A tyrosine ends the chain of Profilin-P, an actin-binding protein from Physarum polycephalum, and it lay within the site addressed by this antibody Fv.

Target sequence: SWQTYVDEQLVGTGQLDGAIIIGLDGNSWASKNLTLKAGEGQAIAALFKTPANVFASGITINGIKYMGIKGDSRSIYGKKGATGVATVITGQCILIGYYNEKQQPGNAALVVEKLADYLIENGY

Starting Fv: VH: QVQLVQSGAEVKKPGASVKVSCKASGYGVYRQAIHWVRQAPGQGLEWMGYIRLYNGLKKYNEKFRGKATMTSDTSASTAYMELSSLRSDDTAVYYCARLASGSFAMEYWGQGTTVTVSS VL: DIVMTQSPSTLSASVGDRVTITCKASQDIDDDLAWYQQKPGKAPKLLISDADTLRSGVPSRFSGSGSGTEFTLTISSLQPDDFATYFCQQYYDLPWTFGQGTKLEIK

A model of the two together, with the target as the first chain:
Amino acid sequence: SWQTYVDEQLVGTGQLDGAIIIGLDGNSWASKNLTLKAGEGQAIAALFKTPANVFASGITINGIKYMGIKGDSRSIYGKKGATGVATVITGQCILIGYYNEKQQPGNAALVVEKLADYLIENGY
Amino acid sequence: QVQLVQSGAEVKKPGASVKVSCKASGYGVYRQAIHWVRQAPGQGLEWMGYIRLYNGLKKYNEKFRGKATMTSDTSASTAYMELSSLRSDDTAVYYCARLASGSFAMEYWGQGTTVTVSS
Amino acid sequence: DIVMTQSPSTLSASVGDRVTITCKASQDIDDDLAWYQQKPGKAPKLLISDADTLRSGVPSRFSGSGSGTEFTLTISSLQPDDFATYFCQQYYDLPWTFGQGTKLEIK
């Protein structure tokens, strides 16, 4: 199930403090320790249509604006101080991971990218 | 609206090849994987594999490796499946499909392309 | 490959009957199972995903249950439109595999 992916393969790795999976329409499918405010899911999905915009506008998750540090057709990363977000799009959903100051950004991103690889490889 | 429109029926002789097309439209089509499923007359369904339209990433059911070749044309939003060295047991309806939002289940199906291999 | 086995192969029933179709997996597939309806000459139609989630637009008389290795599709009050062949499909591991089908015939 989608909640199992969030619980076990995202947050349960210890590399993310929170995670959420949304559809390309911006609606949440599953989450743990992370919520989106109204309109944020749609805005995140829109960023993947023109990823370079993240460098100008940032990426906003749970009301917090993260400075864009990566924006390409597959992945958009944002950072605010020692915390940040890694987002990765697949064929039908977007994976979103939040890491706190005790977690390593590279490990957090790898966790999100690895689940995305699995979904994409299985035709999702 | 999500739609998958396939090319028309084909009648072929043994040893020939055939190329079936599947044109996708609607929400989210650019990044989608197109799955192929066959159904021989009076038989169940067999998953053949998928191809992702925008980058051509593909995976075959090993049973069909060497028989089927999947390609895509991103600008036309079209997936293709070519069947080579046709035999009478390749006679089937070939469907393309897209997965449901929120599931690996196949929600959107093409109308099917009947391929008949006869001498 | 994960083998999906449906029973019965053919089921005859009357309008108004409650019918149950069973699908058995050769290994634990969690809830990664779909049910499809197929009418002659038509593509399959997705009824149920994730073992028990009814798809939008599918009549509420259809329901699914089960997890692990044994799953059921139930039609609570059979209607004339329900004459069709029904397939289960697992998506736990590649290759995706389907059950052999259950033909539901109206008496």
């Amino acid at each position: 199930s989608w909640q199992t992916y969030v619980d076990e393969q995202l947050v349960g790795t210890g590399q993310l403090d929170g995670a959420i999976i949304i559809g390309l329409d911006g609606n949440s499918w599953a989450s743990k320790n992370l919520t989106l405010k109204a309109g944020e899911g749609q805005a995140i999905a829109a960023l993947f249509k023109t990823p370079a915009n993240v460098f100008a506008s940032g990426i906003t998750i749970n009301g917090i604006k993260y400075m864009g540090i990566k924006g390409d057709s597959r992945s958009i990363y944002g950072k605010k101080g020692a915390t940040g977000v890694a987002t990765v799009i697949t064929g039908q959903c977007i994976l979103i991971g939040y890491y706190n100051e005790k977690q390593q950004p590279g490990n957090a991103a790898l966790v999100v990218e690895k689940l995305a690889d699995y979904l994409i490889e299985n035709g999702y | 609206q999500v739609q998958l429109v396939q090319s028309g029926a084909e009648v072929k002789k043994p040893g020939a090849s055939v190329k079936v097309s599947c044109k996708a439209s609607g929400y989210g089509v650019y990044r989608q994987a197109i799955h192929w499923v066959r159904q021989a007359p009076g038989q169940g369904l067999e998953w053949m594999g998928y191809i992702r339209l925008y980058n051509g990433l593909k995976k075959y059911n090993e049973k069909f490796r060497g028989k089927a070749t999947m390609t895509s044309d991103t600008s036309a939003s079209t997936a293709y499946m070519e069947l080579s060295s046709l035999r009478s047991d390749d006679t089937a309806v070939y469907y393309c499909a897209r997965l449901a939002s929120g599931s690996f289940a196949m929600e959107y199906w093409g109308q099917g392309t009947t391929v008949t291999v006869s001498s | 490959d994960i083998v999906m086995t449906q029973s019965p192969s053919t089921l005859s029933a009357s309008v108004g009957d409650r019918v149950t179709i069973t699908c058995k997996a050769s290994q634990d597939i969690d809830d990664d199972l779909a049910w499809y309806q197929q009418k002659p000459g038509k593509a399959p139609k997705l009824l149920i995903s994730d073992a028990d989630t009814l798809r939008s637009g599918v009549p509420s008389r259809f329901s699914g249950s089960g997890s692990g290795t044994e799953f059921t599709l139930t039609i609570s009050s059979l209607q004339p439109d329900d004459f069709a062949t029904y397939f289960c499909q697992q998506y736990y591991d590649l290759p995706w595999t389907f059950g052999q089908g259950t033909k539901l015939e109206i008496k």

All structures and changes in binding were computed, not measured. Binder residues are marked heavy or light, unmarked residues belong to the target, and numbering is sequential along each chain.

At the start, CDR-H3 surrounded that tyrosine, Y124, and reached W2 and Q92. CDR-H2 lay along I120 to Y124, while CDR-H1 met L24, D25 and I89.

The first mutant was light L94H/W96K, in CDR-L3, where the leucine had rested against N122 and the tryptophan had only grazed it. Predicted affinity stayed about level, and the starting design remained the running best. Both new side chains hydrogen-bonded to N122, perhaps only repaying the cost of taking polar groups out of water.

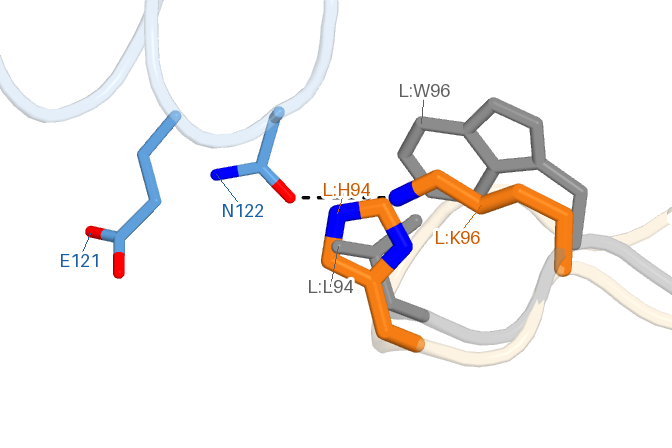
Light L94H/W96K beside target E121 and N122, with old side chains gray, new ones orange and target residues blue. The close-ups each come from a single predicted structure, whose polar contacts are dashed; only those that persist from model to model count as bonds in the text.

Heavy Q32Y/S103M replaced a CDR-H1 glutamine lying against target Q92 and a CDR-H3 serine whose backbone bonded to Y124. With this pair, the binder ended up binding far worse in prediction. No reliable pose emerged, so crowding by either larger side chain was only a guess.

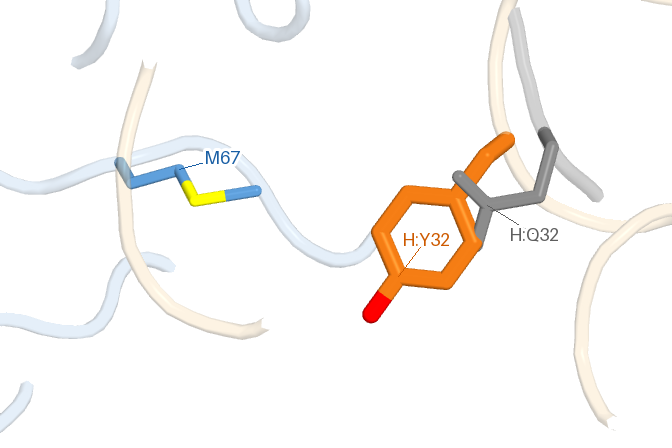
Heavy Q32Y with target M67, the old binder overlaid on the new pose.

Heavy G28Y/R52H changed a CDR-H1 glycine that brushed G91 and a CDR-H2 arginine bonded to the backbones of I120 and Y124. Carrying both, the binder formed a stronger predicted interaction and became the running best. The tyrosine lay against L24, A45 and K49 and bonded to the A45 backbone, while the histidine kept the I120 bond and touched G123. Filling the space beside the glycine plausibly helped, though neither replacement was tested alone.

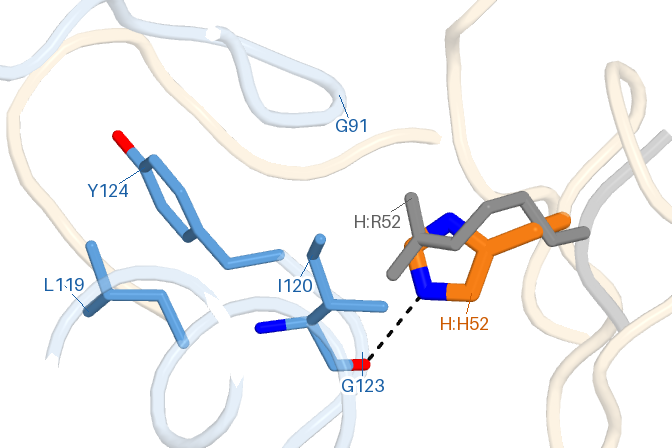
Heavy R52H among target I120, G123 and Y124.

Heavy Y28L then exchanged that tyrosine, with its contacts to L24, A45 and K49, for leucine. The mutant showed roughly equal predicted affinity, and the tyrosine stayed. Leucine still covered L24 and K49 but lost the A45 bond, suggesting that this bond was dispensable or offset by new ones from heavy Y50 and heavy Y54.

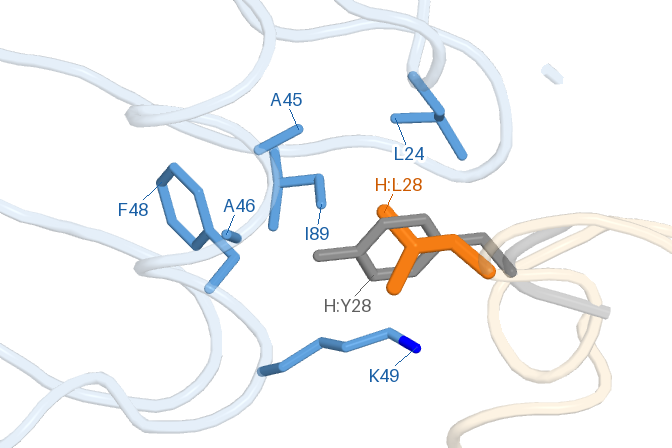
Heavy Y28L near target L24, A45 and K49.

Heavy H52Y/G102P altered the histidine on I120 and G123 and a CDR-H3 glycine whose backbone bonded to W2 and Y124. As for this mutant, it was predicted to bind worse and was set aside. The tyrosine added a bond to the Y124 backbone, whereas the proline, though touching W2 and W29, lost the glycine's bond to Y124. Proline's rigidity and missing amide hydrogen may have been responsible, but the tyrosine could not be cleared.

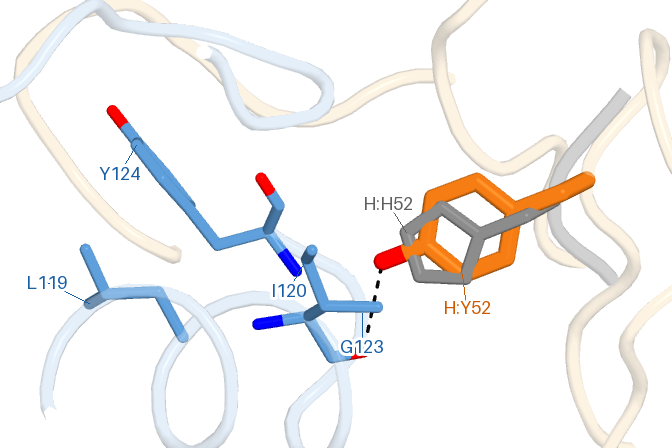
Heavy H52Y beside target L119, I120, G123 and Y124.

Heavy F104T replaced the CDR-H3 ring nestled among L119, N122 and Y124. With threonine there, the modelled interaction was far weaker than that of the running best. The binder could not be placed with confidence; a small polar side chain probably could not cover this largely hydrophobic patch.

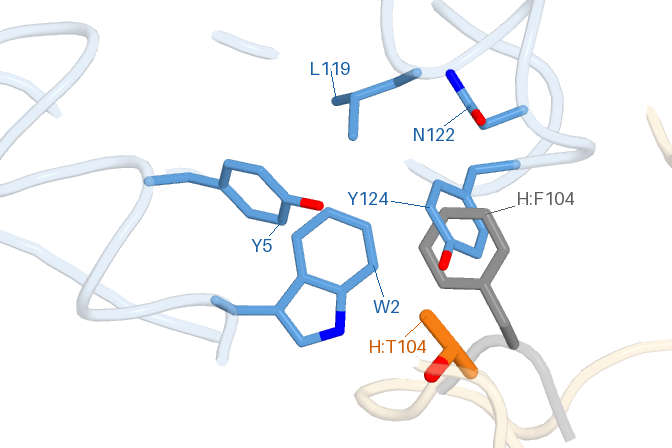
Heavy F104T with target W2, Y5, L119, N122 and Y124.

Heavy S101D put a carboxylate on a CDR-H3 position that leaned on W29. The result was a gain in predicted affinity, and the replacement was kept. Aspartate retained W29 and added a hydrogen bond to Q92, likely because it reached the glutamine amide better than serine. Heavy Y50 and heavy Y54 also gained bonds, to the I120 backbone and S73 respectively.

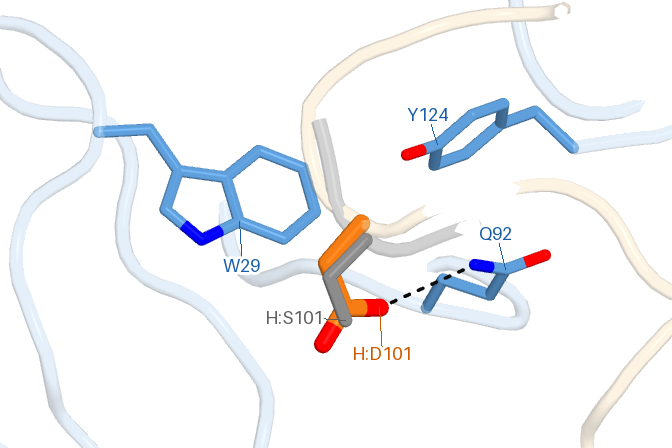
Heavy S101D near target W29, Q92 and Y124.

Heavy R98T shortened the arginine at the base of CDR-H3, which lay against Q92. Here the binder ended up with far worse predicted binding, and arginine stayed. Threonine made no lasting target contact, CDR-H1 lost some packing on L24 and A45, and heavy D101 sat near the like-charged D25. The arginine may have both supported the loop and tempered that repulsion.

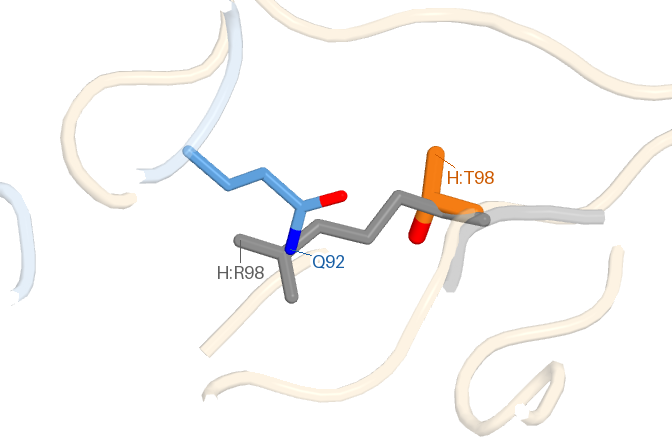
Heavy R98T beside target Q92.

Heavy A33T/H52Y enlarged a CDR-H1 alanine resting on G123 and the histidine then touching I120, G123 and Y124. Carrying these, the binder was expected to hold the target far more weakly than the running best. There was no trustworthy pose to explain why. A branched threonine might not have fitted so near the target backbone, although the tyrosine might also have contributed.

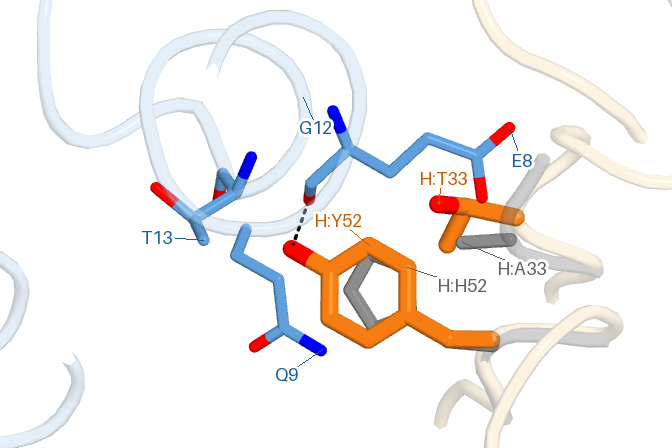
Heavy A33T/H52Y with target E8, Q9, G12 and T13, the old binder overlaid on the new pose.

Heavy Y28L/R31Y changed two CDR-H1 residues, the tyrosine on L24, A45 and K49 and an arginine lying across I89 and G91. Predicted affinity fell sharply, and neither was kept. Leucine preserved the packing, and the new tyrosine bonded to the F48 and S73 backbones, but heavy A33 lost G123 and heavy F104 lost L119. Since leucine had been tolerated earlier, suspicion fell on heavy R31Y.

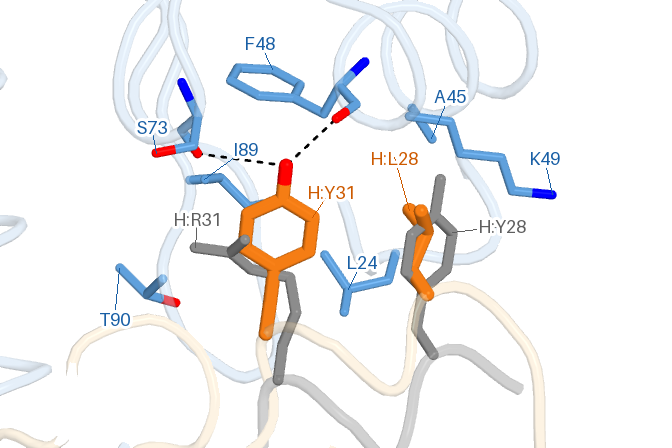
Heavy Y28L/R31Y among target L24, A45, F48, K49, S73 and I89.

Light W96Y revisited the tryptophan that skimmed N122. As for this replacement, the binder was predicted to bind about as well as before, leaving the running best unchanged. Tyrosine bonded to the N122 backbone while heavy Y54 lost its bond to S73, possibly an even trade.

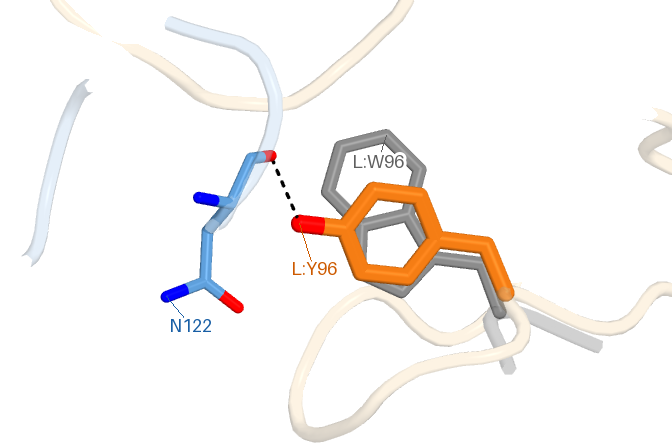
Light W96Y beside target N122.

Heavy R31W replaced only the arginine on I89 and G91. With tryptophan, the computed interaction was far weaker than that of the running best. The indole touched S73, I89 and G91, but heavy Y50 and heavy Y54 each lost a bond, and heavy D101 came close to D25. Both aromatic mutants thus suggested that this position needed flexibility, positive charge or both.

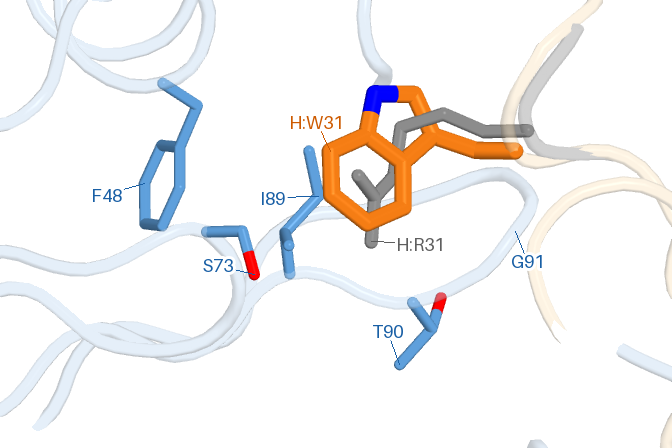
Heavy R31W near target S73, I89 and G91.

Heavy G102K/light W96Y changed the glycine bonded through its backbone to W2 and Y124, together with the tryptophan at the edge of N122. Predicted affinity rose, making this the running best. Lysine kept both backbone bonds, unlike proline, and lay against W29, while tyrosine again bonded to the N122 backbone. Because light W96Y alone had been neutral, the gain probably came from lysine or from the pairing; a long cationic side chain suits an indole face.

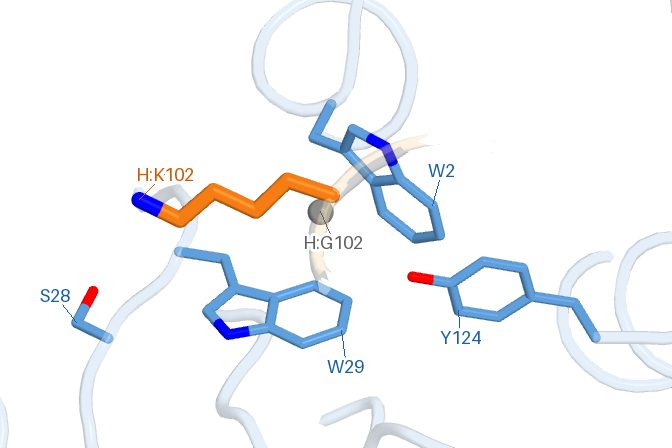
Heavy G102K with target W2, S28, W29 and Y124.

Heavy Q32N/light Y96Q replaced a glutamine that by then only brushed G91 and the tyrosine bonded to N122. The binder ended up with much the same predicted binding, and neither replacement was adopted. Asparagine gained a bond to the G91 backbone while light Q96 scarcely reached N122, so the effects may have cancelled.

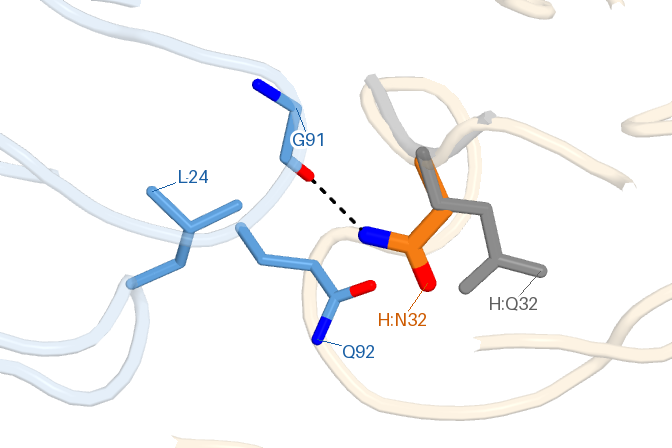
Heavy Q32N near target L24, G91 and Q92.

The best design overall carried heavy G28Y/R52H/S101D/G102K and light W96Y. It had a confidently modelled interface and was predicted to bind far better than the start.

Final Fv: VH: QVQLVQSGAEVKKPGASVKVSCKASGYYVYRQAIHWVRQAPGQGLEWMGYIHLYNGLKKYNEKFRGKATMTSDTSASTAYMELSSLRSDDTAVYYCARLADKSFAMEYWGQGTTVTVSS VL: DIVMTQSPSTLSASVGDRVTITCKASQDIDDDLAWYQQKPGKAPKLLISDADTLRSGVPSRFSGSGSGTEFTLTISSLQPDDFATYFCQQYYDLPYTFGQGTKLEIK

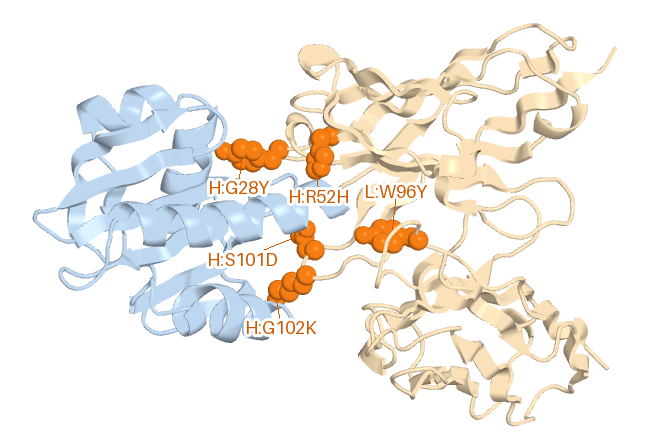
The final complex, with the target pale blue, the binder pale orange and side chains that differ from the start as orange spheres.

For this target, the predictions favored a CDR-H3 whose backbone bonded to W2, Q92 and Y124, with an aromatic heavy F104 against L119 and Y124. Around it they favored heavy R98 on Q92, a hydrogen-bond acceptor at heavy D101 and a long heavy K102 against W29. In CDR-H1 they preferred arginine at heavy 31 and accepted tyrosine or leucine at heavy 28. A small heavy A33 and hydrogen bonds from heavy H35, heavy Y50 and heavy H52 held the target's last residues, while light 94 and light 96 tolerated polar alternatives.

The predictions argued against threonine at heavy 98 or heavy 104 and aromatics at heavy 31. Less certainly, since these came only in pairs, they disfavored proline at heavy 102, tyrosine at heavy 52 and more bulk at heavy positions 32, 33 and 103. An extra hydrogen bond was often not enough to improve predicted binding.